# Designing a minibinder against a ChrR cupin-like domain

The binder covers a patch of strands and neighbouring loops on a ChrR cupin-like domain protein from Burkholderiaceae, including the target's C-terminal stretch. All structures and outcomes here are computed, and none has been confirmed by experiment.

Target: MQKSSNRETRSHYAIRQEDWRPLRIGDSHIPGYFWIPLSDDEDGAWSSYWMKIEAGARGPVHRHGTTELLVVHEGVLSDSDGATFTAGDVLTYAAGSNHATSSDTGCVVLVVARTGSTLAD

Starting binder: RRPLEKLSPRAQRRVISEAKRIYMEDGSDAAVVAFAREFYREHGLAEDADEFARLFIANSDFFPV

In silico complex, binder last:
């Protein structure tokens, strides 16, 4: 089909420099991390966003509460175990994983994250 | 009983996902508290909102990447 428009059933996002938002976790500003919200499941089961890590930025060690899928779009993503990933690499982090991300030269990563069924208890 | 457990499974996913989005967008602890109060009030559980927000904020492990 479709001569008919898919405008009612399609969402489209492009990376534009003015769309990058500084990442916050509550009152905490995370230097060098920026994100662009993308589609979310309408029932809250998953969310998606672009994440940009600027050159030299390092994030905190953290635990994944749920499964996350990452796709490196450009640049080099570094993981705290010493691994590095480049454009086209796909990562899946299982629930319960611990790590910190960083990038020496900068990177852009697509993240798709499942919403957990529990909070910290 | 925990505040999250008093909600339906669908409402549980929605309150968690929206609280996370608020926390990431430029929200503060206060923004999450305000959201929780409105959400739980709409579900007839207004007295549970502050404990939900406290538990959510205490869960500092949810860094998005």
């Amino acid at each position: 089909m479709q001569k008919s428009s898919n405008r009612e059933t399609r969402s489209h996002y492009a990376i534009r420099q003015e769309d990058w938002r500084p990442l916050r976790i509550g009152d905490s500003h995370i230097p060098g991390y920026f994100w662009i919200p993308l589609s979310d499941d309408e029932d809250g089961a998953w969310s998606s966003y672009w994440m940009k890590i600027e050159a030299g930025a390092r994030g905190p060690v953290h635990r994944h509460g749920t499964t996350e899928l990452l796709v490196v779009h450009e640049g080099v993503l570094s993981d705290s175990d010493g691994a590095t990933f480049t454009a086209g690499d796909v990562l899946t982090y299982a629930a319960g994983s611990n790590h910190a991300t960083s990038s020496d030269t900068g990177c852009v990563v697509l993240v798709v994250a499942r919403t957990g069924s529990t909070l910290a208890d | 009983r925990r505040p999250l457990e008093k909600l339906s499974p669908r409402a549980q996913r929605r309150v968690i996902s929206e609280a996370k989005r608020i926390y990431m967008e430029d929200g503060s602890d206060a923004a999450v508290v305000a959201f929780a109060r409105e959400f739980y009030r709409e579900h007839g559980l207004a007295e549970d909102a502050d404990e939900f927000a406290r538990l959510f904020i205490a869960n500092s492990d949810f860094f998005p990447v």

Every swap is made in the binder. Each trial builds on the best design so far, called the reference, and its swaps are carried forward only if it improves on that design.

## Trial 1

The terminal Val65 nestles against target Tyr33, Met51, Leu70 and Val111. Predicted verdict on Val65Ile?

Result: Neutral. Isoleucine also reaches target Val109, but some contacts elsewhere lapse. The pocket seems to accept either branched hydrophobe.

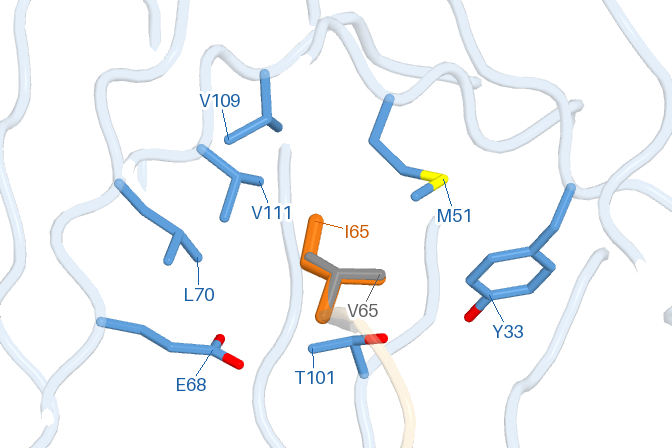
Val65Ile near target Tyr33, Met51 and Val109, with the old side chain gray, the new one orange and target residues blue. Throughout, dashed lines are the polar contacts of just the one model drawn; only those that persist from model to model count as bonds in the text.

## Trial 2

Phe56, in helix 3, rests on target Leu119. Does the model suggest that Phe56Tyr favours or disfavours binding?

Result: It does neither. Tyrosine keeps the contact, so the shared ring is probably what matters.

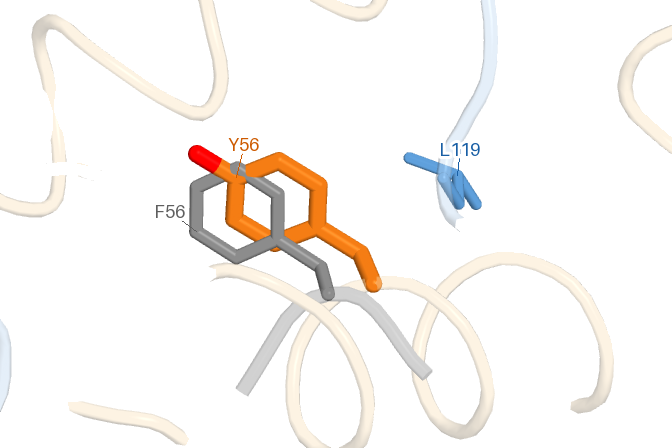
Phe56Tyr beside target Leu119.

## Trial 3

Pro64 touches target Leu23, Tyr49 and Met51, and its backbone hydrogen-bonds to Tyr49. True or false: the Pro64Phe variant is predicted to bind less tightly than the reference.

Result: False; predicted binding is roughly equal. The ring keeps target Leu23 and trades the rest for Ile30, Tyr33, Pro60 and His62, apparently exchanging one adequate, largely nonpolar seat for another.

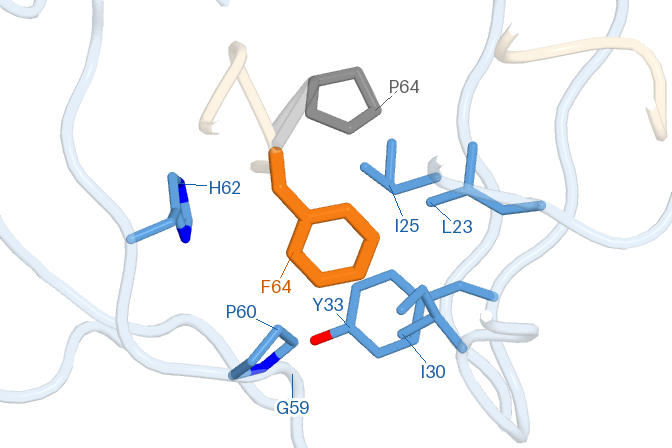
Pro64Phe among target Leu23, Ile30, Tyr33 and His62.

## Trial 4

Ser28 grazes target Gly26 and Asp27, Asp29 lies near Asp27, and Ala49 has no steady partner. Phe63 spans target Leu23, Ile25, Ile30, Tyr33, Gly59, Pro60 and His62. Predicted verdict on Ser28Asp, Asp29Arg, Ala49Val and Phe63Leu together?

Result: Detrimental. The variant cannot be placed confidently on the target. Losing the ring is a plausible cause, but no swap can be singled out.

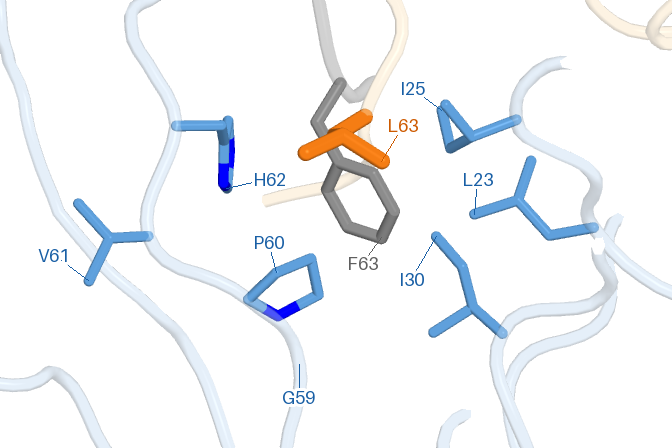
Phe63Leu with target Leu23, Ile25, Ile30 and His62.

## Trial 5

Tyr23, in helix 1, lies against target Ile25 and Gly26. Comment on whether Tyr23Leu is expected to favour or disfavour binding.

Result: It does neither. Leucine keeps both contacts and gains a backbone hydrogen bond with target Gly26, suggesting that a ring is optional here.

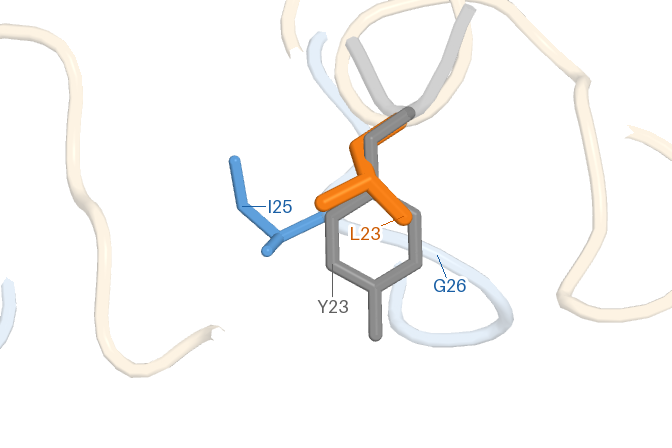
Tyr23Leu beside target Ile25 and Gly26.

## Trial 6

Ser28, just before helix 2, only brushes target Gly26 and Asp27. True or false: Ser28Gly weakens predicted binding.

Result: False; predicted binding is far tighter, and this becomes the reference. Glycine itself makes little contact, but binder Asp29 gains a backbone hydrogen bond to target Asp27. Glycine's backbone freedom may let the turn settle against the target's loop.

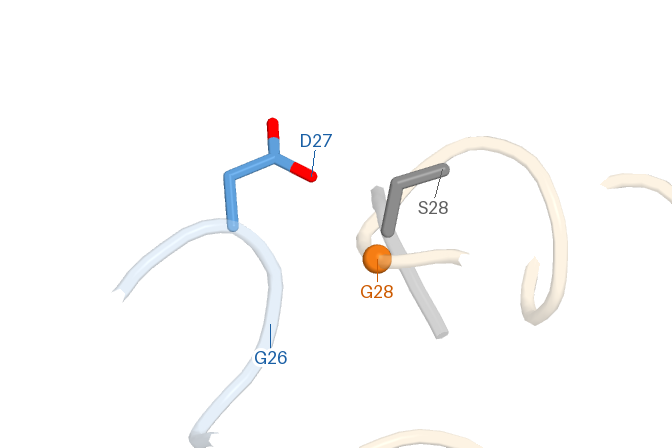
Ser28Gly near target Gly26 and Asp27.

## Trial 7

Glu25, in the same binder loop, forms a salt bridge with target Arg21 and touches Trp35. Predicted verdict on Glu25Gly?

Result: Beneficial, and the swap joins the reference. The salt bridge goes, but the binder's own Arg21 gains hydrogen bonds to the backbone of target Leu38 and Ser48. Removing the side chain may let helix 1 seat better.

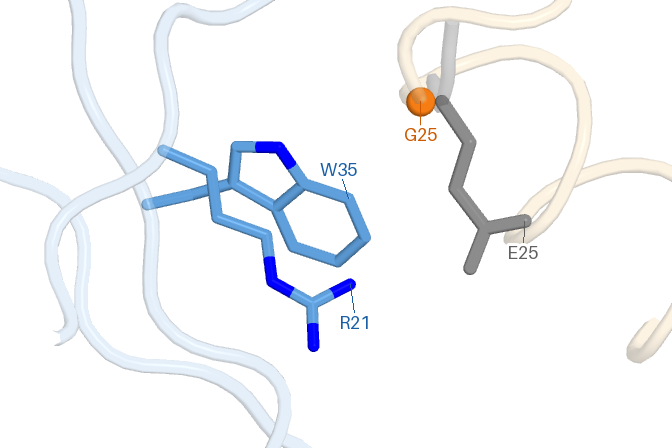
Glu25Gly with target Arg21 and Trp35.

## Trial 8

Phe63 fills the hollow lined by target Leu23, Ile25, Ile30, Tyr33 and His62. Is Phe63Pro predicted to favour or disfavour binding?

Result: It disfavours binding in the model. Proline touches only target His62, and binder Pro64 and Val65 also lose packing. It is probably too small and rigid to replace the ring.

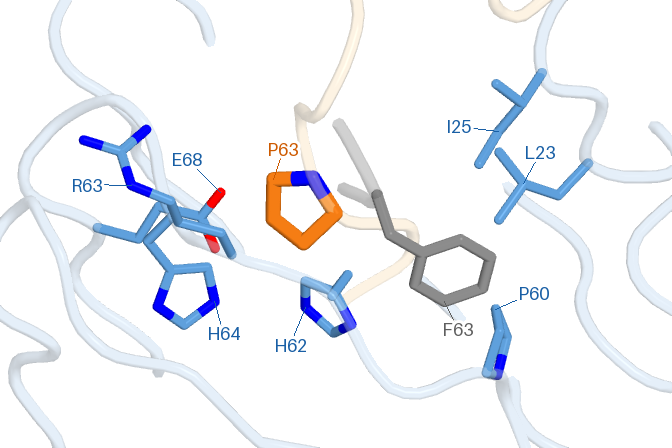
Phe63Pro with target Leu23, Ile25, Pro60 and His62.

## Trial 9

Phe56 still leans on target Leu119. True or false: in this reference, Phe56Tyr loosens predicted binding.

Result: False; the two come out about level. Tyrosine again keeps the contact, and its hydroxyl seems to add little.

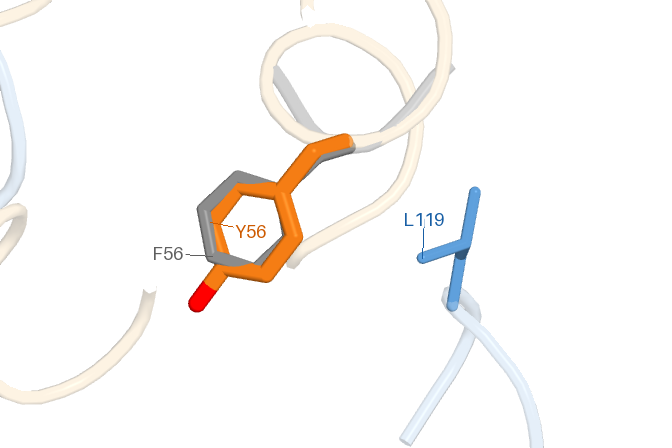
Phe56Tyr next to target Leu119.

## Trial 10

Leu4 contacts target Leu119, which Leu55 just brushes. Lys20 hydrogen-bonds to the backbone of target Asp121, and Asp29's backbone bonds to Asp27. Predicted verdict on Leu4Gln, Lys20Glu, Asp29Met and Leu55Phe together?

Result: Strongly detrimental, with no reliable bound arrangement. Making position 4 polar or putting an acid near the target's acidic end could each hurt, but their effects cannot be separated.

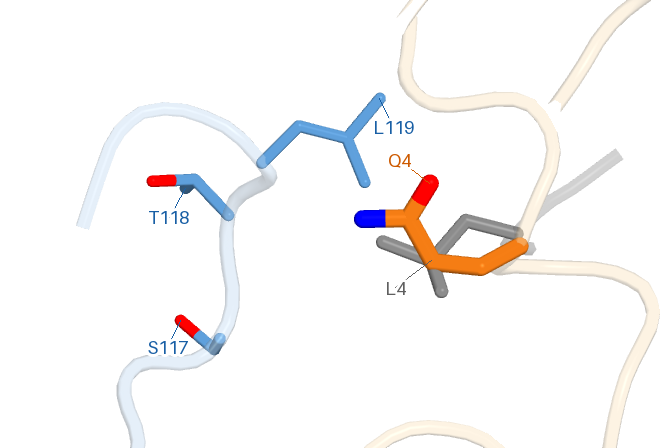
Leu4Gln near target Ser117, Thr118 and Leu119, with the variant laid onto the earlier design's pose.

## Trial 11

Ser8 has no lasting contact, Arg14 touches target Asp43, Met24 sits among Leu23, Trp35 and Tyr49, and Phe63 occupies its hollow. Comment on the predicted effect of combining Ser8Asp, Arg14Gln, Met24Arg and Phe63Leu.

Result: The set strongly disfavours predicted binding. Leu63 retains only target Ile25 and His62, while Arg24 brings charge among nonpolar side chains and loses a hydrogen bond to Trp35. Both are suspects, though neither is isolated.

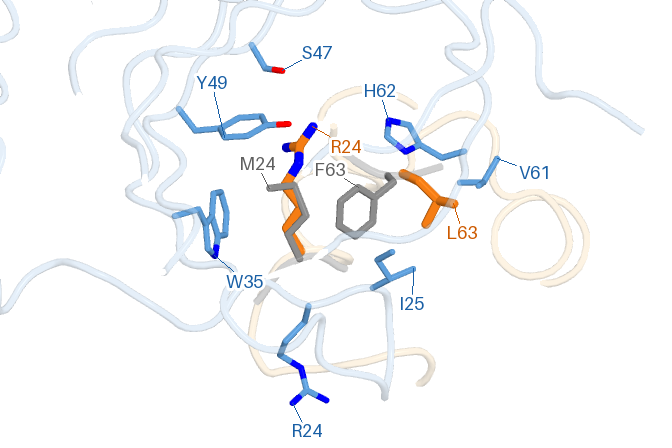
Met24Arg and Phe63Leu with target Ile25, Trp35, Tyr49 and His62.

## Trial 12

Leu4 meets target Leu119, Arg10 and Arg21 pair with target Asp43 and Asp40 respectively, and Phe63 sits in its hollow. True or false: combining Leu4Ile, Arg10Asn, Arg21Val and Phe63His weakens predicted binding.

Result: True, and by a wide margin; no dependable pose emerges. Removing the salt-bridging arginines and making the ring polar may all contribute.

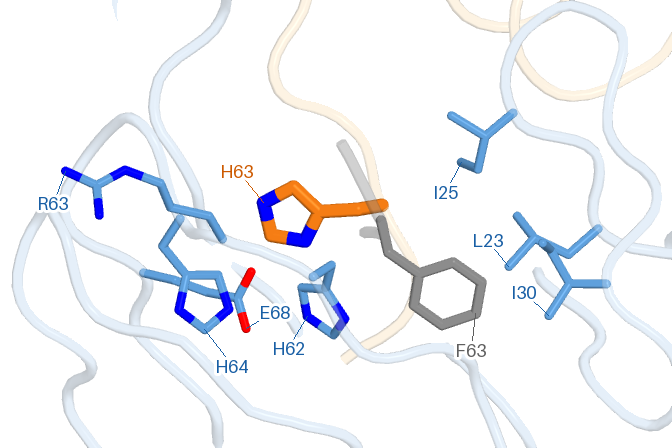
Phe63His with target Leu23, Ile25, Ile30 and His62.

## Trial 13

The loop residue Asp26 makes only glancing contact with target Arg24. Predicted verdict on Asp26Glu?

Result: Neutral. The longer acid engages the arginine no better, which probably explains the lack of effect.

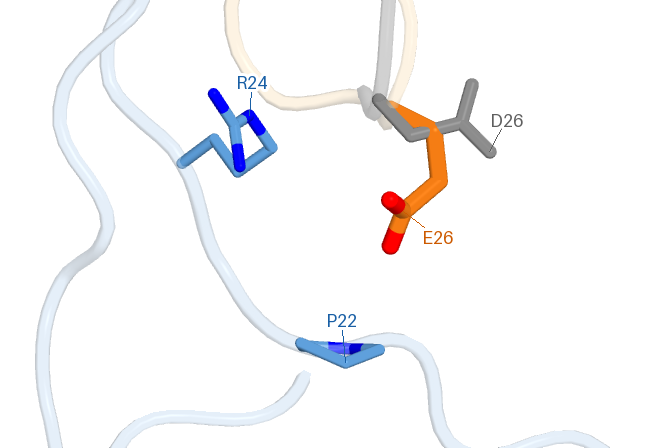
Asp26Glu near target Pro22 and Arg24.

## Trial 14

Lys6, in the opening loop, has no regular target partner. Should Lys6Arg favour or disfavour predicted binding?

Result: Neither. Arginine keeps the charge and likewise finds no partner, as expected away from the interface.

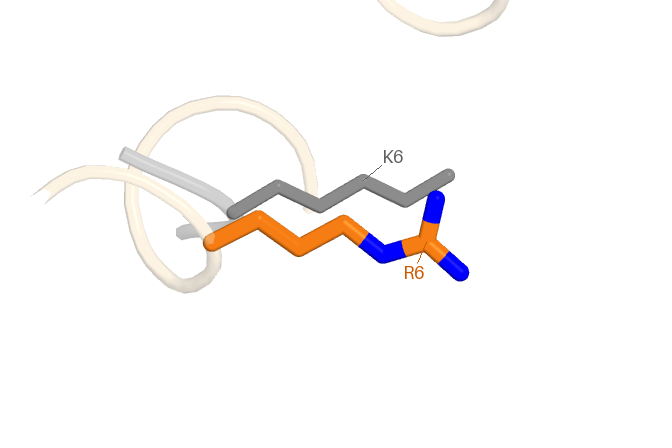
Lys6Arg, with no target residue close enough to draw.

## Trial 15

Asp26 grazes target Arg24, Asp29 lies against the like-charged Asp27, Phe56 rests on Leu119, and Val65 fills its pocket. True or false: Asp26Glu, Asp29Asn, Phe56Tyr and Val65Ile together reduce predicted affinity.

Result: False; predicted binding is tighter, and all four enter the reference. Asn29 removes the repulsion and adds a hydrogen bond to target Asp27, while Ile65 reaches Val109. The other three swaps were neutral alone in earlier trials, so Asp29Asn is a plausible contributor, but it is not tested by itself.

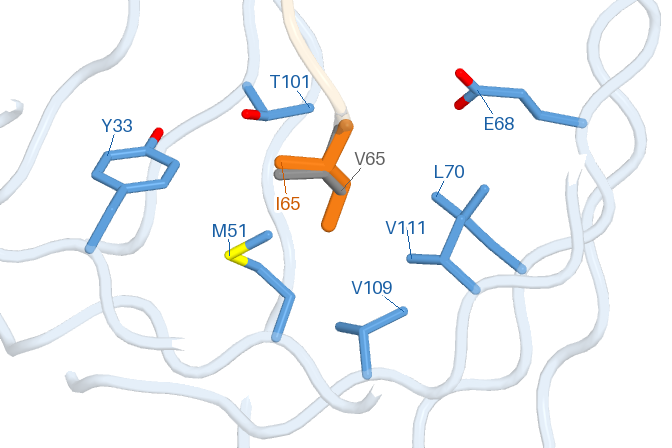
Val65Ile among target Tyr33, Met51, Leu70, Val109 and Val111.

## Trial 16

Pro64 now nestles against target Leu23, Ile25, Tyr49 and Met51. Predicted verdict on Pro64Glu?

Result: Strongly detrimental. The backbone bond to target Tyr49 survives, but the nonpolar packing goes and the new acid lies beside target Glu68. Since phenylalanine was tolerated, charge and lost hydrophobic contact are likelier causes than the absence of proline.

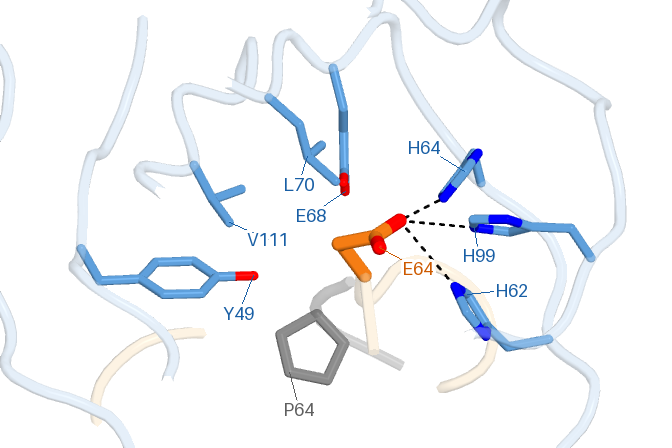
Pro64Glu near target Tyr49, His62 and Glu68.

## Trial 17

Ile16 touches target Thr115, Glu26 skims Arg24, Asn29 hydrogen-bonds to Asp27, and Leu55 lies on Leu119 and Asp121. Comment on whether Ile16Gly, Glu26Met, Asn29Asp and Leu55Asn together favour or disfavour predicted binding.

Result: They strongly disfavour it. Met26 gains contact with target Arg24, but positions 16 and 55 largely lose their hold on the target's tail, and the repulsion with Asp27 returns. The cost may be shared.

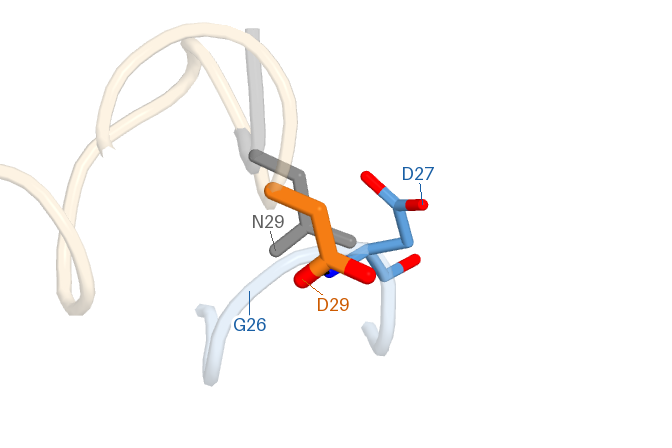
Asn29Asp beside target Gly26 and Asp27.

## Trial 18

Met24, at the end of helix 1, fits among target Leu23, Trp35 and Tyr49. True or false: the Met24Ser variant is expected to bind less tightly than the reference.

Result: True, far less tightly in the prediction. Serine keeps a backbone bond with target Arg24 and still touches Trp35, but loses Leu23 and Tyr49. A short polar side chain probably leaves this hydrophobic site underfilled.

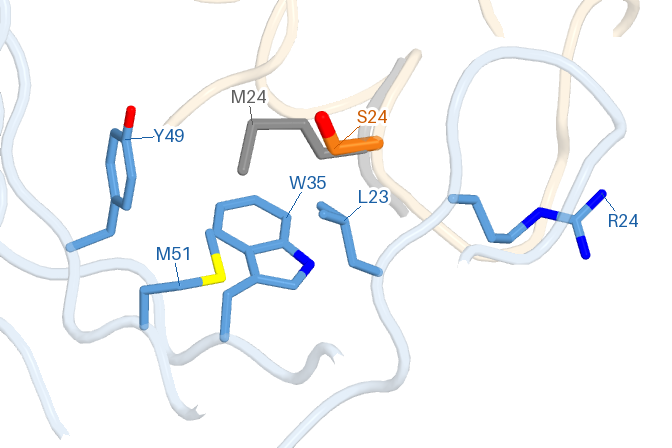
Met24Ser with target Leu23, Trp35 and Tyr49.

## What this target wants from a binder

The best design comes from trial 15 and carries Glu25Gly, Asp26Glu, Ser28Gly, Asp29Asn, Phe56Tyr and Val65Ile. It is predicted to bind far better than the start, with a confidently modelled interface.

Final binder: RRPLEKLSPRAQRRVISEAKRIYMGEGGNAAVVAFAREFYREHGLAEDADEFARLYIANSDFFPI

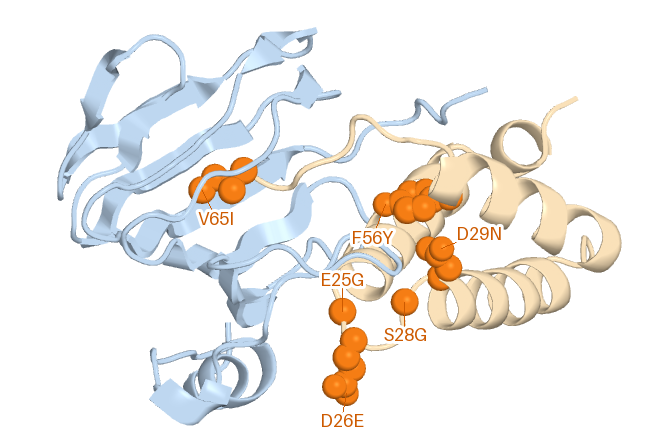
The final complex, with the target pale blue, the binder pale orange and side chains that differ from the start as orange spheres.

The predictions favour hydrophobic anchors: methionine at binder position 24 against target Trp35 and Tyr49, phenylalanine at 63, a nonpolar residue at 64, and valine or isoleucine at 65. They also favour glycine at 25 and 28, in the loop after helix 1. Either phenylalanine or tyrosine serves at 56.

On evidence from combined swaps only, they favour neutral asparagine at 29 beside target Asp27, binder Arg10 and Arg21 facing target Asp43 and Asp40, and nonpolar residues at 4, 16 and 55 along the target's tail.

The changes to avoid, according to the predictions, are a small polar residue at 24, loss of the phenyl ring at 63, and an acid at 64 beside target Glu68.